Researcher: The target is the AlpA family phage regulatory protein from Sphingomonas: MSAANRIEGRAGGDAFEPISVRIPTAVAMTGFSRSRIYELIATGEIEIAKDRRSTLILVSSLREAVRRRIVARDLPIG

The starting nanobody is: DVQLVESGGGLVQPGGSLRLSCAASESIDSSNVMAWYRQGPGEQRELVAVIISEDDIYYADSVKGRFTISRDNAKNMVYLLMSNLRPEDTAVYYCNRGRDGPWGQGTQVTVSS

This is the structural model for those sequences.
């Protein structure tokens, strides 16, 4: 368990991994700023779907966006 | 390829207003995400506003409350209404469907006393 007040992100089989999330959740789960999320939407790097009035972001595209920004830091492990 | 043509820029005094237009050569429906960017002298291009839908619009903090993005899908037009302009708003303004998509030539906005 973690996160403030442990409301979300608990480990355990009860947690359901989302297929898509709304923009505030994308901000919270990635650590990207809100402005950065909208920039990624505008460029098409993260994928969205619309459901009535809602913008949904595909979680797989969020993971890949974060993954592309990982700093390489191995080799010393040998 | 979709071509985007920006217009409506010009020289304006601080506190003034301008409406920029972005015309598309092909149909733009309501599912397209559209954005305005600007690039000041010697600066990197920066995001100004994004319209995902009528219910999901984003503005950069520097322009929030002063700029309004909108679109008219029947006319294949996207607009940026700029009010209370400041010298810091001086830039070439571009509309776009994505950072890697085609960029138009932009429209120059100059705010000068």
């Amino acid at each position: 368990m973690s996160a403030a007040n442990r409301i979300e992100g608990r480990a355990g089989g009860d947690a359901f991994e989302p297929i898509s999330v709304r923009i505030p959740t994308a901000v919270a789960m990635t650590g990207f700023s809100r402005s950065r999320i909208y920039e990624l939407i505008a460029t098409g790097e993260i994928e969205i779907a619309k459901d009535r009035r809602s913008t949904l972001i595909l979680v797989s595209s969020l993971r890949e966006a974060v993954r592309r920004r990982i700093v390489a830091r191995d080799l010393p492990i040998g | 390829d979709v071509q985007l043509v920006e217009s409506g820029g010009g020289l304006v005094q601080p506190g003034g207003s301008l409406r920029l237009s972005c015309a598309a050569s092909e149909s733009i429906d309501s599912s397209n995400v559209m954005a305005w960017y600007r690039q000041g002298p010697g600066e990197q291009r920066e995001l100004v506003a994004v319209i995902i839908s009528e219910d999901d619009i984003y503005y950069a903090d520097s322009v929030k409350g002063r700029f309004t993005i909108s679109r008219d899908n029947a006319k294949n037009m996207v607009y940026l209404l700029m009010s209370n302009l400041r010298p810091e708003d001086t830039a070439v303004y571009y509309c776009n469907r994505g950072r890697d998509g085609p960029w138009g030539q932009g429209t120059q906005v100059t705010v000068s006393s």

Modeller: All structures and binding effects here are computed predictions, not measurements.

Researcher: Is it correct that the binder with I52L and Y58W, numbered sequentially along its chain, outperforms the starting design?

Modeller: Incorrect; it is predicted to underperform badly, so the start remains our reference. Both CDR2 positions keep their target partners: Y38, I41, K50 and T55 for residue 52, and S35 and Y38 for residue 58. Binder S30 loses its backbone hydrogen bond to target K50, but binder R71 also escapes that lysine's like charge. These contacts don't explain so large a drop.

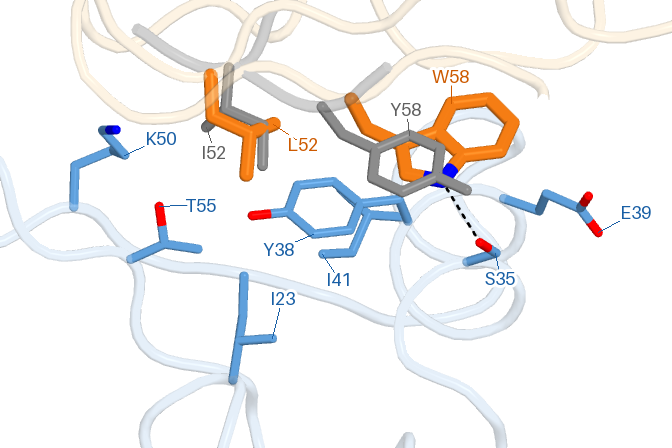
I52L and Y58W near target S35, Y38, I41 and T55, with old side chains gray, new ones orange and target residues blue. Only one of the repeated predictions is pictured each time, with dashes for its possible hydrogen bonds; the text counts only contacts that most of the models share.

Researcher: Do D55F and Y58L strengthen or weaken the complex?

Modeller: They weaken it in the prediction. F55 still rests against target R53, and L58 against target S35 and Y38. Binder I57 gains a backbone hydrogen bond to target R34, while binder D56 loses its bond to Y38, possibly a poor exchange.

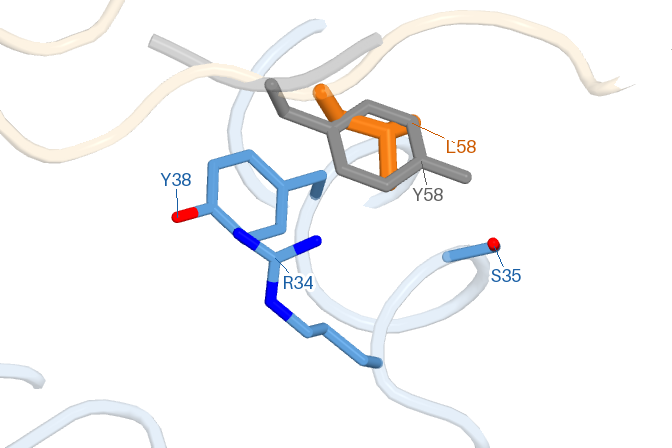
Y58L beside target R34, S35 and Y38.

Researcher: In your opinion, do I52M and D56L push affinity up or down?

Modeller: Far down, as modelled. In the reference, I52 lies against target Y38, I41 and T55, and D56 hydrogen-bonds to Y38 and T55. Leucine's side chain cannot make those bonds, but the variant has no reliable placement, so the cause is uncertain.

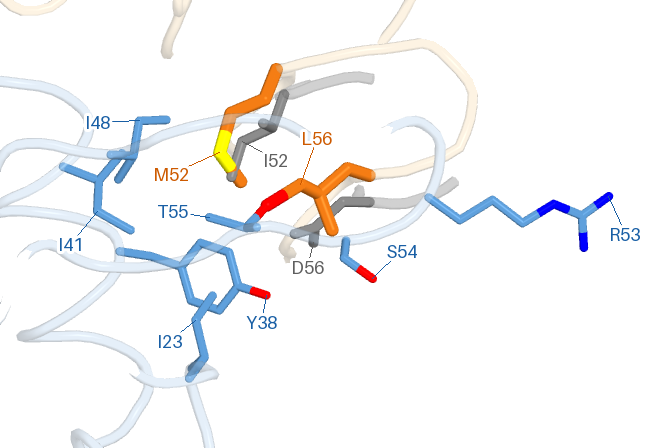
I52M and D56L near target Y38, I41 and T55.

Researcher: Does binding survive I52V, S53T, Y58R and R97L intact?

Modeller: No, it is predicted to weaken. Residue 52 loses its backbone bond to target K50, though T53 now leans on that lysine. R58 hydrogen-bonds to target S35 but brings positive charge near target R34. L97 gives up a marginal touch on target A42, while binder R99 and D100 gain backbone bonds to target A42 and T43. The repulsion and lost bond may outweigh the gains.

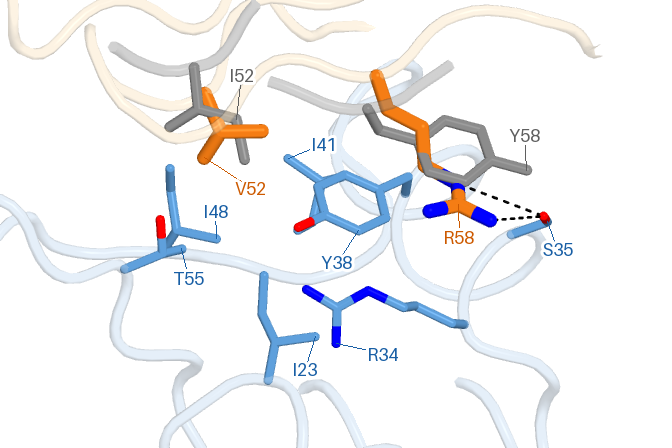
I52V and Y58R near target R34, S35, Y38 and I41.

Researcher: Is the variant with S31T, V50L, G98Y and R99G an improvement?

Modeller: No, it's a large predicted step backward. Binder V50 originally sits against target A42, while the other three only graze the target. Extra bulk at 50 or 98 might crowd that helix, but there is no dependable pose to confirm it.

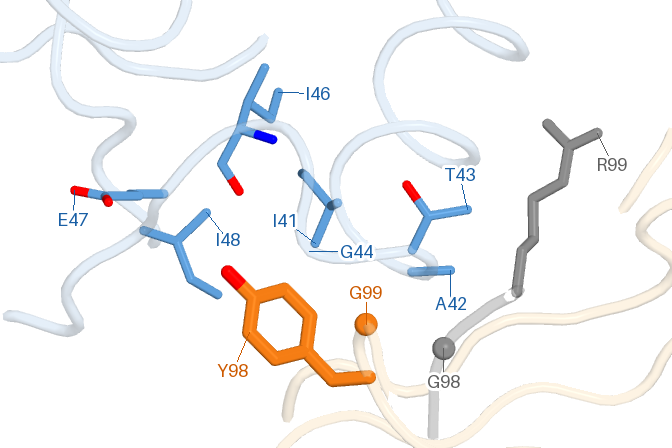
G98Y and R99G near target A42, T43 and G44, with the variant laid onto the earlier design's pose.

Researcher: What is the net effect of S53N, D55N, Y58L and G98N?

Modeller: A net loss in predicted binding. N53 gains a hydrogen bond to target T55, residue 55 lets go of target R53, and N98 stays peripheral. L58 reaches target R34. As in the earlier Y58L trial, binder I57 bonds to R34 while binder D56 loses its bond to target Y38, suggesting that the leucine drives this rearrangement.

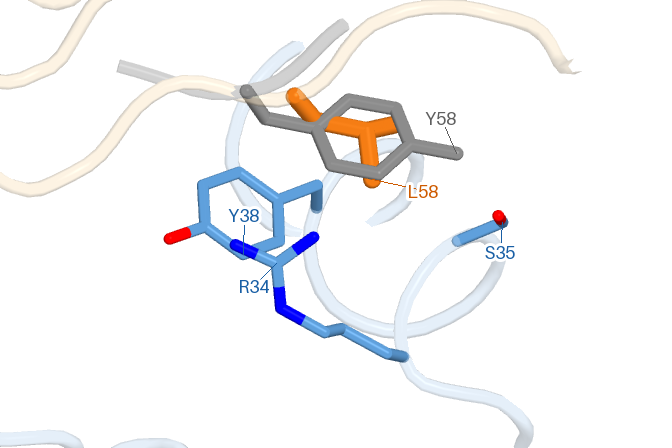
Y58L with target R34, S35 and Y38.

Researcher: Is it correct that S30D, Y58W, R99K and D100G together outperform the reference?

Modeller: Correct; predicted binding improves, and this becomes the reference. D30 keeps the backbone bond to target K50, and W58 keeps the contacts with target S35 and Y38. K99 forms a backbone-to-backbone bond with target T43, which G100 brushes. Binder V33 and L47 add contacts with target I48 and A42, respectively. An acid near K50 and a broader ring against Y38 could both help, but no edit is isolated.

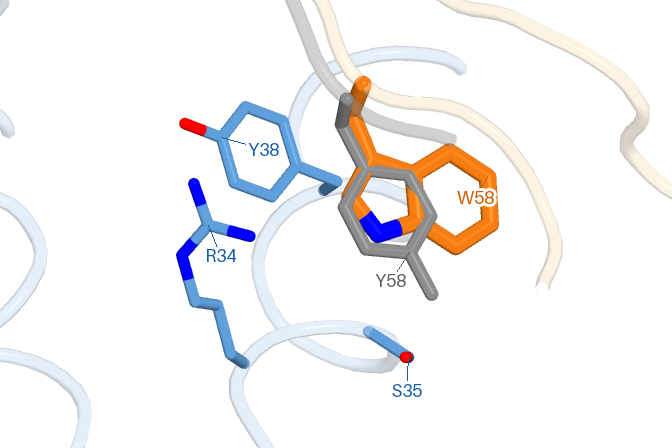
Y58W beside target R34, S35 and Y38.

Researcher: Do A35L, D56N, G98L and K99Y strengthen or weaken this new complex?

Modeller: They are expected to weaken it greatly. In the reference, binder A35 and G98 skim target A42, D56 bonds to target Y38 and T55, and K99 to target T43. Larger residues may not fit near A42, though the variant's position is too uncertain to tell.

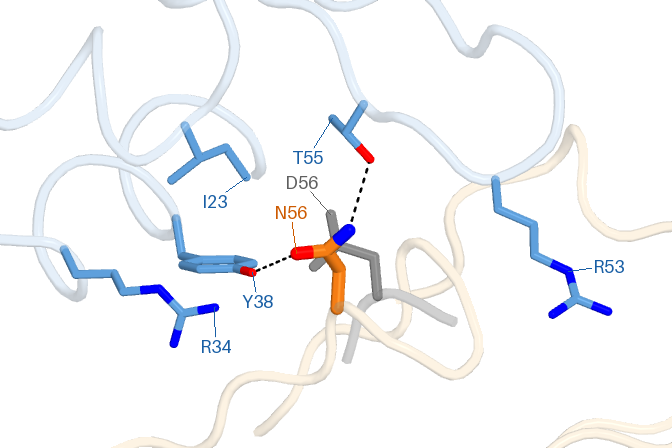
D56N near target Y38, R53 and T55.

Researcher: Would you say S31T, V33I, I52F and D56E push affinity up or down?

Modeller: Sharply down, by prediction. Binder V33 and I52 both meet target I41 in the reference, while D56 bonds to target Y38 and T55. Every edit enlarges a side chain, so crowding is plausible, but no trustworthy pose emerges.

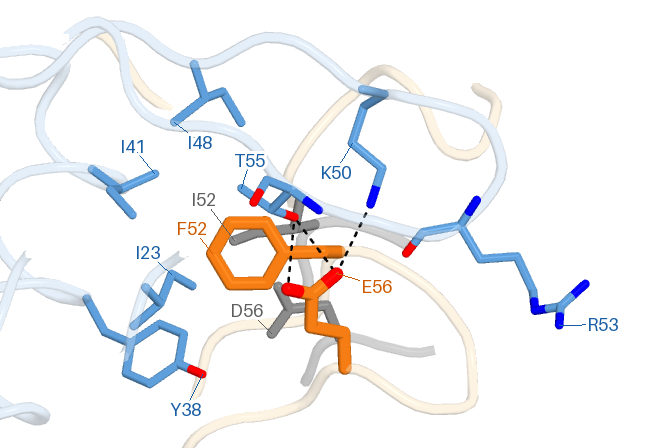
I52F and D56E near target Y38, I41 and T55.

Researcher: Does binding survive K99R and G101T intact?

Modeller: Yes, and it is predicted to improve, making this the reference. The restored R99 keeps the bond to target T43, which uses backbone atoms that either residue offers. T101, like the glycine before it, makes no lasting target contact, and binder L47 slips off target A42. The contacts leave this gain unexplained.

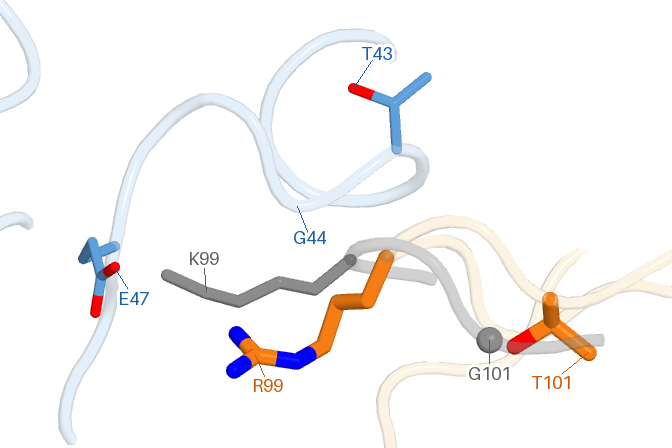
K99R and G101T near target T43, G44 and E47.

Researcher: Is D55K with G98Y an improvement over that reference?

Modeller: No, it's a big step backward in the model. D55 forms a salt bridge with target R53, whereas K55 puts a like charge beside it. Y98 reaches target I41 and G44, but binder R99 loses its backbone bond to target T43. Either the charge reversal or a disturbed CDR3 could be responsible.

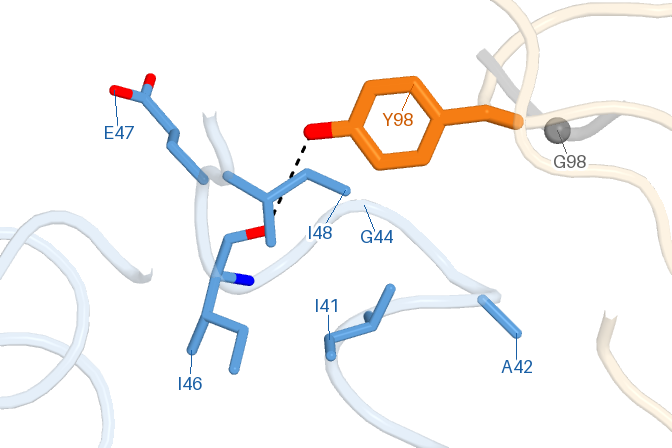
G98Y near target I41 and G44, with the old binder laid onto the new pose.

Researcher: What is the net effect of I52V, S53L, D55M and D56Q?

Modeller: A heavy loss in computed binding. V52 retains only target T55, M55 cannot form the salt bridge with target R53, and Q56 loses the hydrogen bonds to target Y38 and T55. Binder D30 loses its bond to target K50, and binder V50 leaves target A42. New contacts from binder L53 to K50 and L47 to A42 apparently cannot compensate.

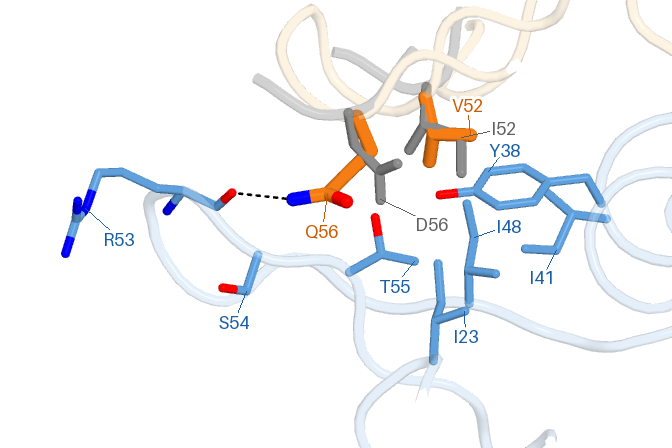
I52V and D56Q near target Y38, I41, R53 and T55.

Researcher: Is it correct that S31E with D56N outperforms the reference?

Modeller: Incorrect; it is predicted to underperform. E31, like serine, hardly reaches target K50. N56 keeps the hydrogen bonds to target Y38 and T55 but no longer nestles against Y38. Asparagine is about aspartate's size and uncharged, so charge or close fit may matter here, though E31 could contribute.

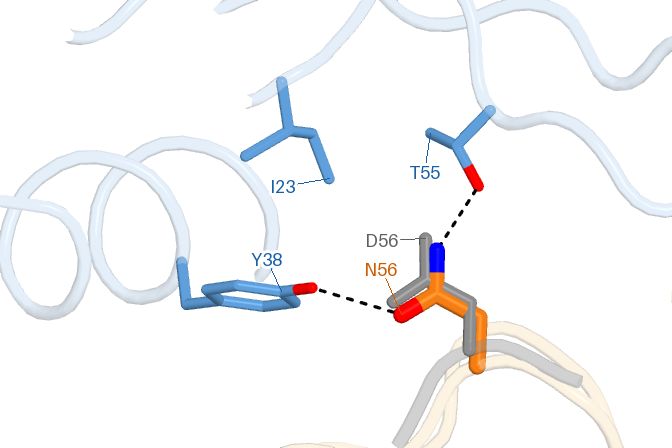
D56N beside target I23, Y38 and T55.

Researcher: Does D56N paired with G98Y strengthen or weaken the complex?

Modeller: It weakens it severely, as modelled. N56 again keeps its bonds but loses the snug contact with target Y38, and Y98 settles on target G44, where glycine only brushed target A42 and T43. The steeper fall than in the previous trial suggests that tyrosine suits position 98 poorly, perhaps because the loop needs glycine's small size or flexibility.

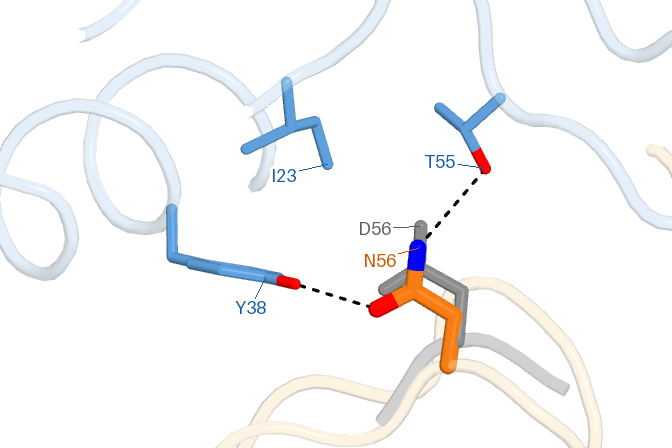
D56N with target I23, Y38 and T55.

Researcher: Do you expect D29S, D30S, W58Y and G100S to push affinity up or down?

Modeller: Down, according to the prediction. S30 loses the backbone bond to target K50, and binder R71 is again near that lysine's positive charge. Y58 keeps tryptophan's partners, while positions 29 and 100 stay off the target. This fits a benefit from D30 or W58 without separating them from the other edits.

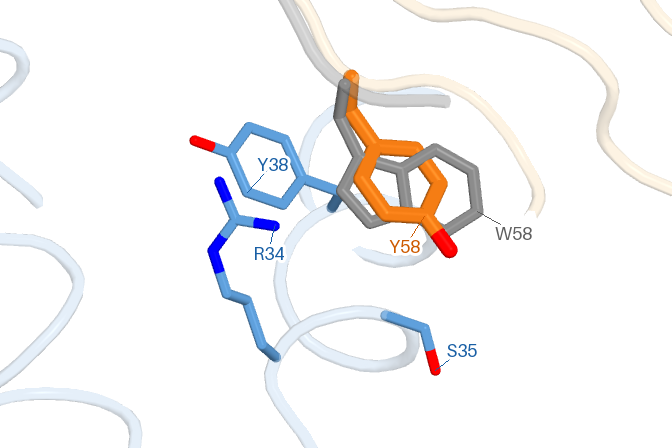
W58Y beside target R34, S35 and Y38.

Researcher: Does binding survive I52Y, D56V, W58F and G98M intact?

Modeller: No, predicted binding falls steeply. Binder I52, D56 and W58 all touch target Y38 in the reference, and all change at once, with valine removing the polar group at 56. That patch may be disrupted, but the new contacts cannot be assigned with confidence.

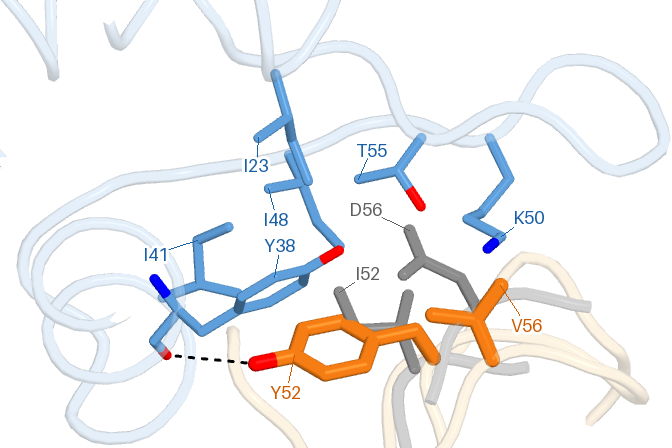
I52Y and D56V near target Y38, I41, K50 and T55.

Researcher: Is the variant with I52M, S53L, D55T and D56Y an improvement?

Modeller: No, it's a major predicted setback. It removes the acids that engage target R53, Y38 and T55, and replaces the branched isoleucine against target I41 with flexible methionine. Those are plausible causes only, since the variant finds no convincing binding position.

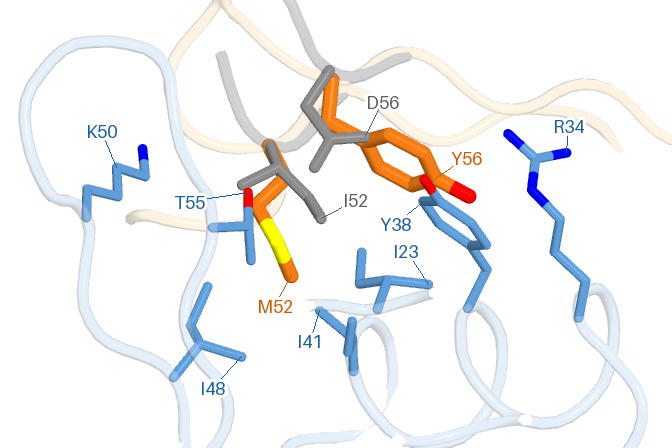
I52M and D56Y near target Y38, I41 and T55, with the variant laid onto the earlier design's pose.

Researcher: Which design is best overall?

Modeller: The reference carrying S30D, Y58W, D100G and G101T, with position 99 back to arginine. It has a confidently modelled interface and is predicted to bind far better than the start. Its sequence is: DVQLVESGGGLVQPGGSLRLSCAASESIDDSNVMAWYRQGPGEQRELVAVIISEDDIWYADSVKGRFTISRDNAKNMVYLLMSNLRPEDTAVYYCNRGRGTPWGQGTQVTVSS

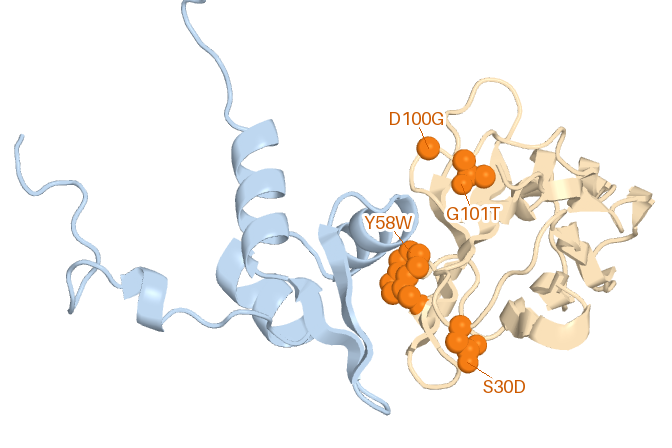
The final complex, with the target pale blue, the binder pale orange and side chains that differ from the start as orange spheres.

Researcher: What does this target want from a binder?

Modeller: The predictions favor a CDR2 fitted around target Y38. That means a branched hydrophobic I52 that also reaches target I41, a short acidic D56 bonding to target Y38 and T55, and an aromatic at 58, tryptophan in the best design. They also favor acids facing the target's positive residues, with binder D55 at R53 and D30 near K50. Binder V33, L47 and V50 supply nonpolar contacts along the target helix at I41, E39 and A42. In CDR3, they favor glycine at 98 and a backbone bond from residue 99 to target T43.

They argue against positive charge near target R34 or R53, leucine at binder position 58, and bulk at 98. Every variant replacing binder I52, D55, D56 or G98 is predicted to bind worse, even where contacts persist or new ones appear. Because the edits always come in groups, each position's preference remains an inference.